Engineer: This site on a putative phosphoglycerate mutase from Hyphomicrobiales mixes arginines and aspartates with small and polar side chains. How does a minibinder suit a surface where so many groups need either water or a polar partner?

The target sequence is MTKLPLIYLCRHGQTDWNAAARLQGQSDIPLNRTGEAQARRNGRYLANVLGAGGGTFDFVSSPMLRASATMRAIRREMGLEIDSFRTDERLMEIHFGDWQGYTVAELAKRFPEESARRKADKWNFQPPGAGAETYQSLAGRVAPVFRELVRPTIVVAHGGITRAFLNVFAGMSPAEASQADIPQDRILRASNGHFDWV

The starting binder is MSEIKLRVKITPEDGESSFDAEDYAAALEQAMKEHEGGSEDGEFSIKAPEDAFEDLPPEVRLEKALDRAIRNILIVAEDEKAIVEIEVEV

Predicted starting complex, target first:
């Protein structure tokens, strides 16, 4: 049994590719205006519930622009130095290979058989192209990041990272984690083996 | 049903806000983009894009799209110091 410290896991705010339903993966798309507002909402929540104690947390972010910008917005709302956090490349979003930049509808038209296989088993589907990952291999690179945490930590990452976290630590099956709703305007709190959205 | 219409009325809060109607309308429109089929005169159509929530039934996708649209509207309104009234037409 893995004992986790208190973790607040935040998905980065919205980008224009979120709004257009395009697979982003490791394409480095910035927050849009809605995404900035979402990041500030999450920062205000943490400032309110943690107060001065928020300064004692560790802070780690995916290095991707949308995640680091979300972390800076959160830290600003908490009254902390905005750049005083670490990044970890293992928290980068799942790589969608050649499918990055496309919508699922566009891919279903161009690659109907591959798209059907993904719908049948999203967790184990590997897109074509160099660097492409499955959610199963993503879970393998993500789990150590959380297992290494020894203090209360605020983490900013991506939808795929949150799915992997729920699968590995919250007991969600691959099917459940694949289908989970991962909001950008809420925070996943992991505390004493309990997981809830705040 | 393939879409839900929202009517959104926006007024600035009294006091501290440096309210800019054009900036607020742009922020609201951006918040609605993921699910919007069109926008005119404070009315928005919420559609579940075929790509959104990709493994869920169409009616569940529309429900989630509506929830996200309303929450985005409210978050942008709070951030811009505006009061928003939302009417859902089913």
């Amino acid at each position: 049994m893995t004992k986790l410290p208190l973790i607040y896991l935040c998905r980065h705010g919205q980008t224009d590719w979120n709004a257009a339903a395009r697979l982003q993966g490791q394409s480095d798309i910035p927050l849009n205006r809605t995404g900035e507002a979402q990041a500030r909402r999450n920062g205000r929540y943490l400032a309110n519930v943690l107060g001065a104690g928020g300064g004692t947390f560790d802070f780690v972010s995916s290095p991707m622009l949308r995640a680091s910008a979300t972390m800076r917005a959160i830290r600003r709302e908490m009254g902390l130095e905005i750049d005083s956090f670490r990044t970890d490349e293992r928290l980068m979003e799942i790589h969608f290979g050649d499918w990055q930049g496309y919508t699922v509808a566009e891919l279903a038209k161009r690659f109907p058989e591959e798209s059907a296989r993904r719908k049948a088993d999203k967790w184990n589907f590997q897109p074509p192209g160099a660097g492409a990952e499955t959610y199963q291999s993503l879970a393998g690179r993500v789990a150590p990041v959380f297992r290494e945490l020894v203090r209360p930590t605020i983490v900013v990452a991506h939808g795929g990272i949150t799915r992997a976290f729920l699968n590995v630590f919250a007991g969600m099956s691959p099917a459940e984690a694949s289908q989970a709703d991962i909001p950008q305007d809420r925070i996943l709190r992991a505390s004493n083996g309990h997981f809830d959205w705040v | 049903m393939s879409e839900i219409k929202l009517r959104v009325k926006i007024t600035p809060e009294d006091g501290e806000s440096s309210f800019d109607a054009e900036d607020y309308a742009a922020a609201l429109e951006q918040a609605m983009k993921e699910h919007e089929g069109g926008s005119e005169d404070g009315e928005f159509s919420i559609k579940a894009p075929e790509d959104a929530f990709e493994d869920l039934p169409p009616e569940v996708r529309l429900e989630k799209a509506l929830d996200r649209a309303i929450r985005n509207i409210l978050i942008v309104a709070e951030d811009e110091k505006a009061i928003v009234e939302i009417e859902v037409e089913v």

Analyst: We can judge mutation by mutation. All structures and effects here come from computation, not experiment. Each mutant is compared with the parent sequence, the best design so far, and replaces it only if it fares better.

Engineer: Does p.Gln30Val show enhanced predicted affinity over the parent sequence?

Analyst: No, it is predicted to be comparable. In the binder's first helix, Gln30 hydrogen-bonds to the target's Asp16 and Arg33 backbone and rests against Asn32 and Arg33. Valine keeps only the Asn32 contact, so those hydrogen bonds seem dispensable here.

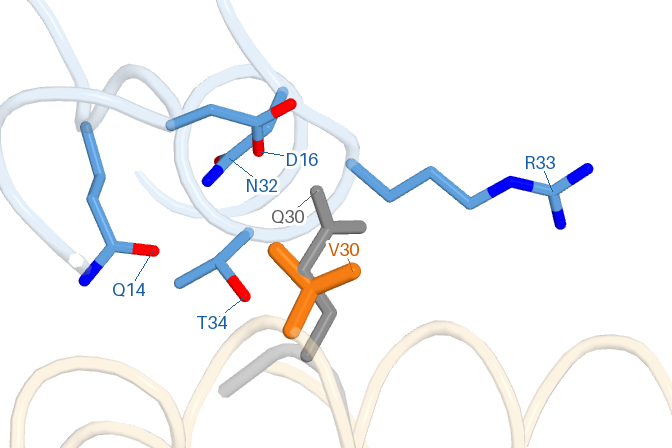
The p.Gln30Val site near target Asp16, Asn32 and Arg33, with the old side chain gray, the new one orange and target residues blue. Only one of the repeated predictions is pictured each time, with dashes for its possible hydrogen bonds; the text goes by what most predictions agree on, which may be fewer bonds.

Engineer: Does p.Glu34Lys improve the modelled fit at the interface?

Analyst: No, predicted binding is unchanged. This binder loop residue lies against the target's Ala19. Lysine keeps that contact, adds Asn18 and a backbone hydrogen bond to Ala19, but approaches the similarly charged Arg11. Gain and repulsion may cancel.

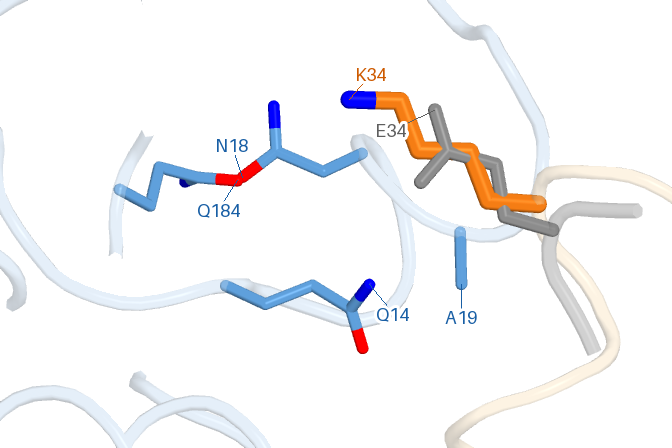
The p.Glu34Lys site with target Gln14, Asn18 and Ala19.

Engineer: Rate p.Arg68His: helps, hurts, or neutral?

Analyst: Neutral, by prediction. In the binder's second helix, a salt bridge to the target's Asp181 becomes a hydrogen bond, and binder Glu54 loses its bridge to target Arg118. Neither ion pair appears essential.

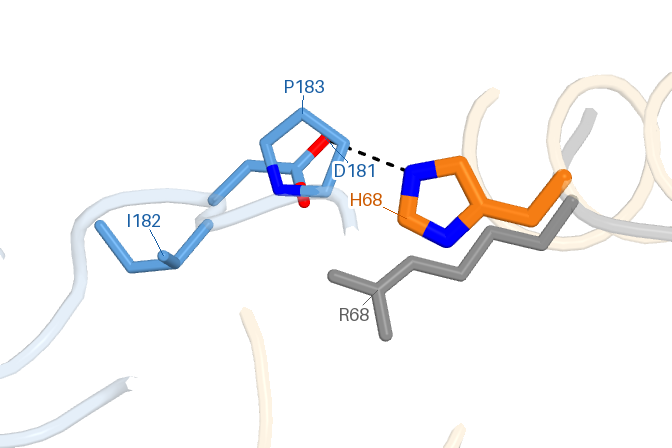
The p.Arg68His site with target Asp181, Ile182 and Pro183.

Engineer: Does p.Glu78Arg leave predicted binding intact?

Analyst: No, it is predicted to impair binding. Glu78, on the binder's second helix, only grazes the target's Arg44. Placing arginine beside arginine plausibly causes repulsion, but the mutant yields no reliable bound structure to confirm that.

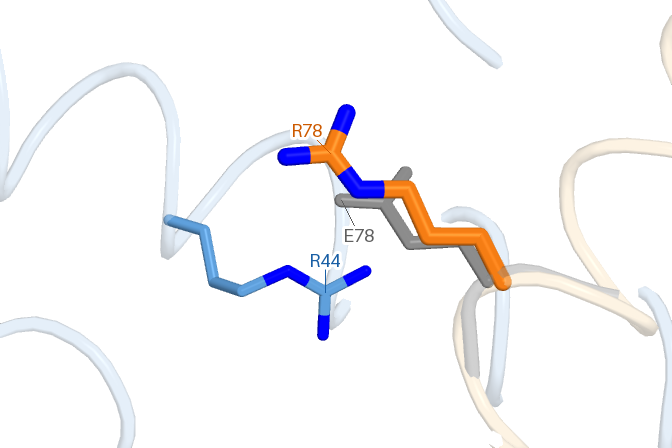
The p.Glu78Arg site with target Arg44.

Engineer: Does p.Asp55Glu gain or lose predicted affinity?

Analyst: Neither; computed affinity is conserved. Both acids sit against the target's Gln179 from a binder loop, which apparently accommodates the extra methylene without profiting from it.

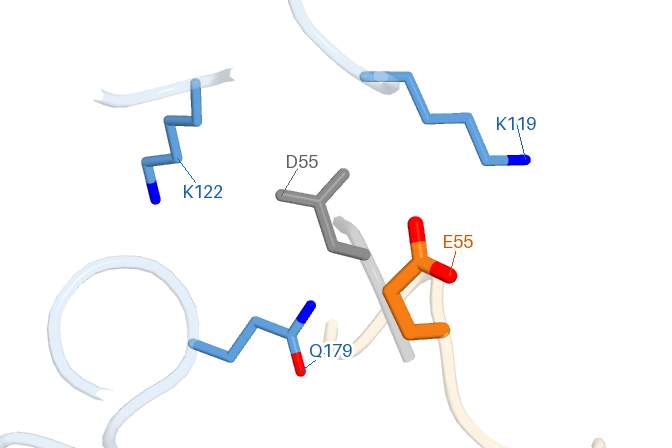
The p.Asp55Glu site with target Lys119, Lys122 and Gln179.

Engineer: Would you keep or drop the double mutant p.Glu34Asp with p.Asp79Ser?

Analyst: Drop it; predicted binding suffers. In the parent, Glu34 touches the target's Ala19, while Asp79, on the second helix, touches Ala37 and forms salt bridges with Arg40 and Arg44. The mutant's placement is too uncertain to read. I suspect the lost charge at 79, but neither mutation is tested alone.

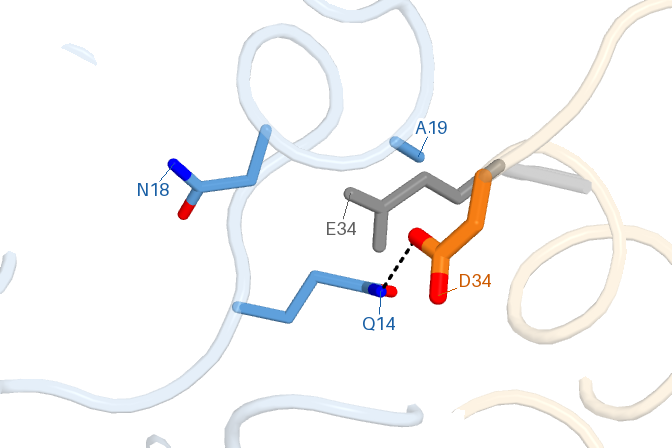
The p.Glu34Asp site with target Gln14, Asn18 and Ala19.

Engineer: Is p.Glu34Arg expected to bind more tightly than the parent sequence?

Analyst: No, the prediction is comparable. Arginine makes a backbone hydrogen bond to the target's Ala19 and lies along Ala19 and Ala21, while the bridge from binder Glu54 to Arg118 disappears. Together with lysine, this suggests that position 34 accepts long side chains of either charge.

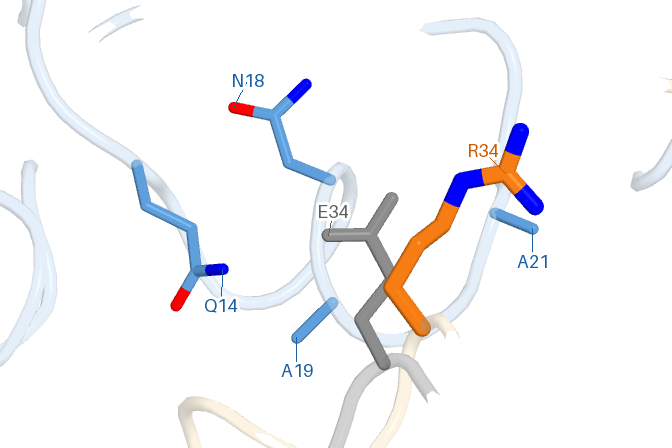
The p.Glu34Arg site with target Asn18, Ala19 and Ala21.

Engineer: Does p.Ala31Ser make the modelled interface more complementary?

Analyst: No, computed binding stays about level. Ala31, in the binder's first helix, nestles against the target's Thr34 and hydrogen-bonds to it through the backbone. Serine merely brushes Ala19. Binder Gln30 loses Asp16 and Asn32, while binder Glu54 gains a backbone hydrogen bond to Gln179, so the binder seems to settle differently at little cost.

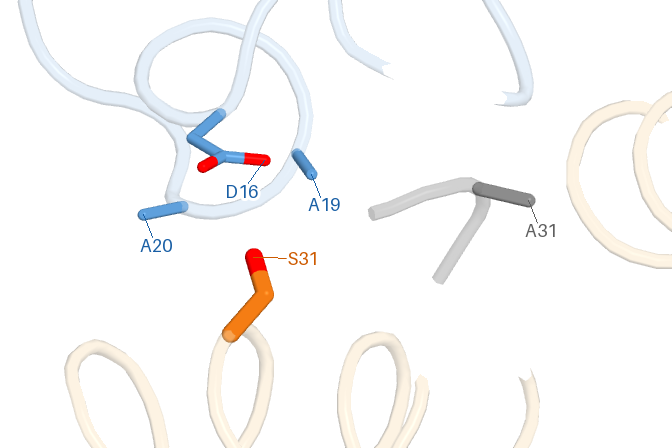
The p.Ala31Ser site with target Asp16, Ala19 and Ala20, with the old binder superimposed on the new pose.

Engineer: How do you rate p.Ser2Asp together with p.His35Phe?

Analyst: The pair helps in the prediction, and this mutant becomes the parent sequence. Both are binder loop positions with no lasting target contact before or after, and Gln30 loses its hydrogen bond to the target's Asp16. The contacts don't explain the gain, and neither mutation can be credited individually.

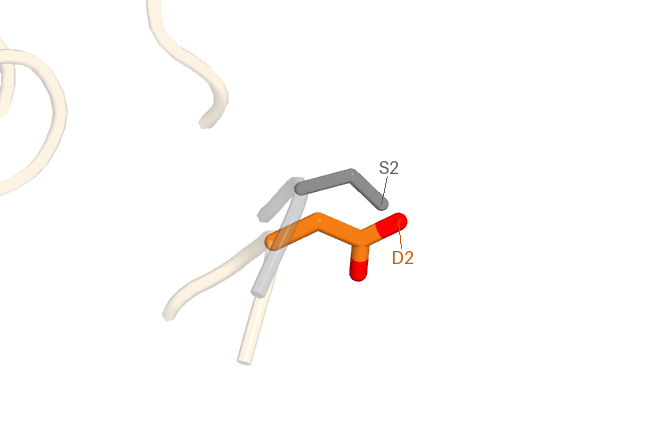
The p.Ser2Asp site, with no target residue near enough to draw.

Engineer: Does predicted binding survive p.Asn72Leu intact?

Analyst: No, the model has it weakening. Asn72, on the binder's second helix, hydrogen-bonds to the target's Gln38. Leucine cannot, and only skims Thr34 and Gln38, although binder Ala31 gains contact with Thr34. It probably gives up a polar partner without burying enough surface in return.

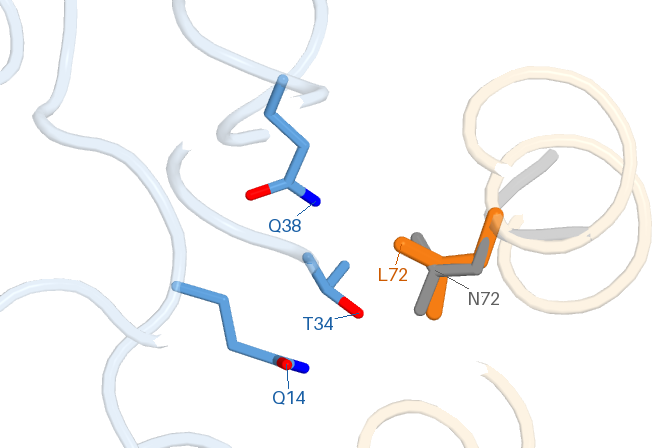
The p.Asn72Leu site with target Gln14, Thr34 and Gln38.

Engineer: Explain whether p.Asp14Glu gains or loses computed affinity.

Analyst: It gains predicted affinity and is carried forward. Neither acid in this binder loop makes a persistent target contact, so the interface offers no explanation.

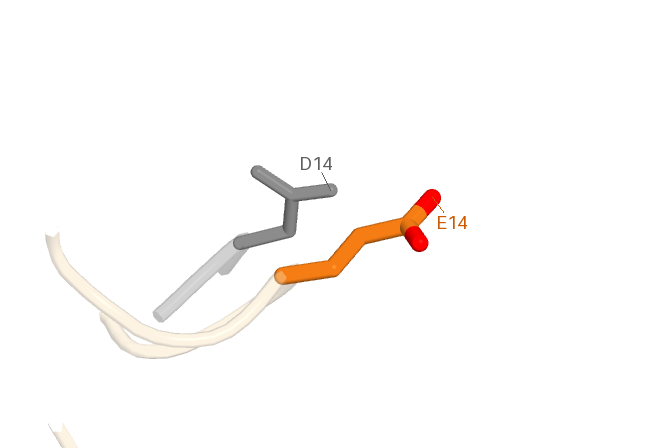
The p.Asp14Glu site, with no target residue close enough to show.

Engineer: Keep p.Ile10Ser or drop it?

Analyst: Keep it as the new parent; predicted binding improves. Position 10, in the binder's first strand, has no steady target contact with either side chain. Elsewhere, binder Ala31 gains contact with Thr34, while Arg68 loses its bridge to Asp181 and Asn72 its bond to Gln38. The effect is presumably indirect. It also suggests that leucine's trouble at 72 goes beyond that one hydrogen bond.

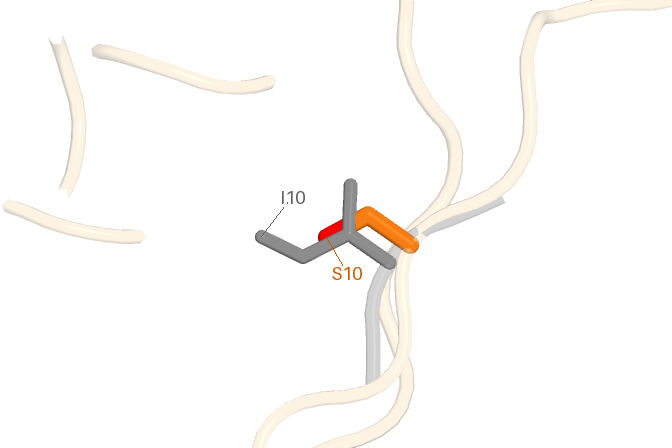
The p.Ile10Ser site, with no target residue within drawing range.

Engineer: Does p.Ala31Gly enhance predicted affinity?

Analyst: No, predicted affinity is diminished. Alanine's packing and backbone bond with the target's Thr34 give way to a backbone bond with Gln14. Binder Gln30 loses Asn32 and Thr34, and contacts regained with Gln179, Asp181 and Gln38 don't compensate. Since serine was tolerated in an earlier parent, glycine's flexibility may be the problem, loosening the helix.

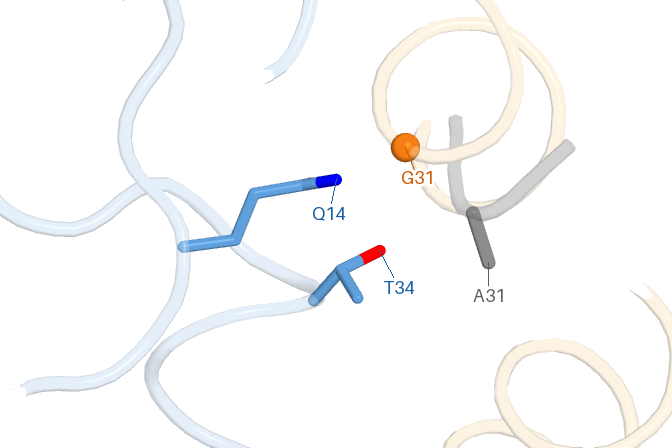
The p.Ala31Gly site with target Gln14 and Thr34.

Engineer: Does p.Asp79Glu with p.Glu80Tyr improve modelled complementarity?

Analyst: No, predicted binding is about the same. On the second helix, Glu79 retains the salt bridges to the target's Arg40 and Arg44, while Tyr80 replaces the bridge to Arg33 with a hydrogen bond. Nearby packing reshuffles, and binder Arg68 regains Asp181. All three arginines keep partners, which may explain the tolerance, though the mutations could offset each other.

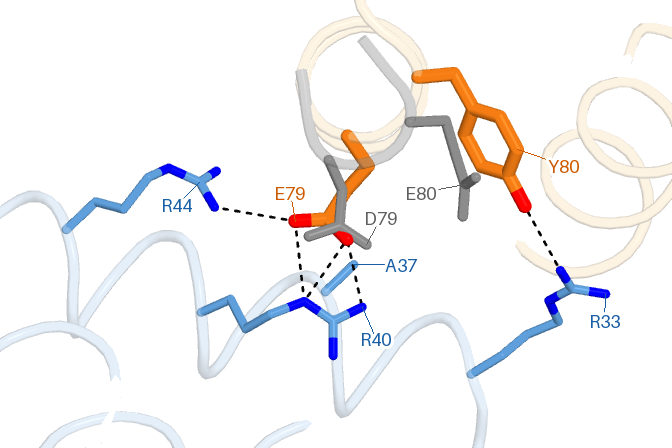
The p.Asp79Glu and p.Glu80Tyr sites with target Arg33, Ala37, Arg40 and Arg44.

Engineer: Does p.Gln30Lys help, hurt, or neither?

Analyst: It hurts badly in the prediction. In this parent, Gln30 lies against the target's Asn32 and hydrogen-bonds to Thr34's side chain and backbone. Lysine trades all that for a salt bridge with Asp16. Binder Asp23, Ala31 and Asp79 also lose their links to Arg33, Thr34 and Arg44, respectively. The new ion pair may pull the binder out of position.

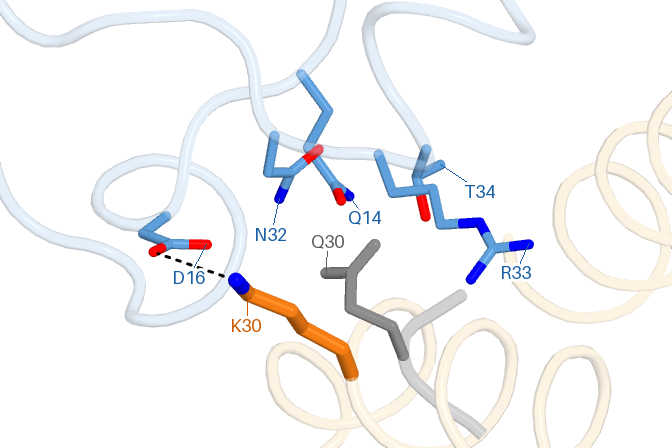
The p.Gln30Lys site with target Asp16, Asn32 and Thr34.

Engineer: Does p.Glu80Asp preserve computed binding?

Analyst: No, predicted binding is severely impaired. Aspartate still bridges to the target's Arg33, but binder Ala27 loses Arg33, Gln30 loses the Thr34 backbone, and Glu34 loses Gln14. Gains at binder Arg68 and Asn72 don't make up for it. Perhaps the shorter acid reaches Arg33 only by disturbing its neighbours, whereas glutamate and tyrosine span the gap.

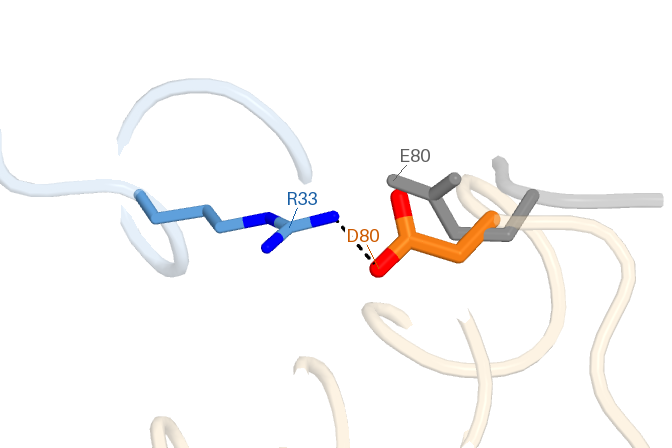
The p.Glu80Asp site with target Arg33.

Engineer: Is p.Gln30Asn predicted to gain or lose affinity?

Analyst: It loses predicted affinity. Asparagine keeps both hydrogen bonds to the target's Thr34 but leans on Arg33 instead of Asn32. Binder Ala31 loses its packing with Thr34, while Asp51 gains a bond to the Ala105 backbone. Valine, tolerated in the starting design, kept the Asn32 contact that asparagine and lysine lose, so fit may matter more here than hydrogen bonding alone.

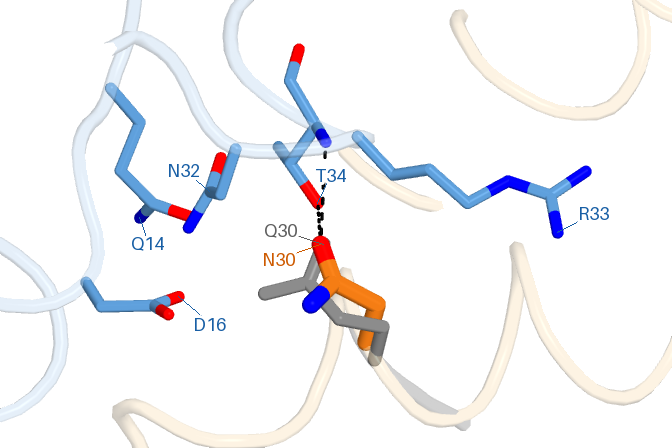
The p.Gln30Asn site with target Asn32, Arg33 and Thr34.

Engineer: Which design comes out best overall?

Analyst: The one carrying p.Ser2Asp, p.Ile10Ser, p.Asp14Glu and p.His35Phe. It is predicted to bind far better than the start, with a confidently modelled interface, although none of those residues steadily touches the target.

Its sequence is MDEIKLRVKSTPEEGESSFDAEDYAAALEQAMKEFEGGSEDGEFSIKAPEDAFEDLPPEVRLEKALDRAIRNILIVAEDEKAIVEIEVEV

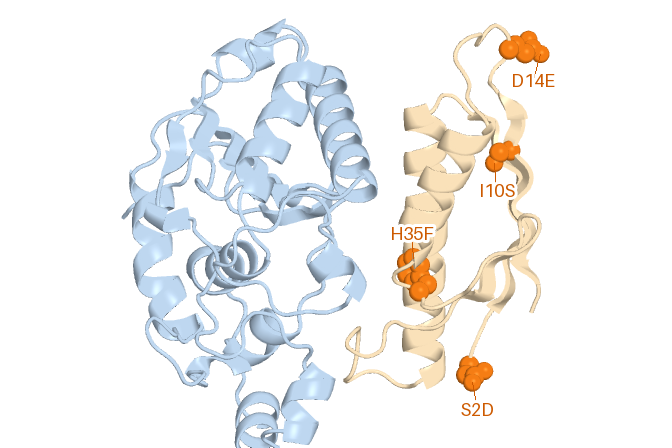
The final complex, with the target pale blue, the binder pale orange and side chains that differ from the start as orange spheres.

Engineer: So what does this target want from a binder?

Analyst: The predictions favor acids facing its arginines: binder Asp23 and Glu80 at Arg33, Asp79 at Arg40 and Arg44, and Glu78 at Arg44. Position 80 seems to need reach as well. They favor Gln30 and a small, helix-friendly Ala31 against the target's Asn32 and Thr34, and asparagine over leucine at 72. Binder Ala27 and Ile75 supply nonpolar packing and Arg71 pairs with target Asp185, though these three are untested. Positions 34, 55 and 68 look more forgiving.

The predictions argue against arginine at 78, aspartate at 80, glycine at 31, lysine or asparagine at 30, and the pairing of Asp34 with Ser79. They also favor exploring positions away from the interface, and judging any new salt bridge by what happens to the contacts around it.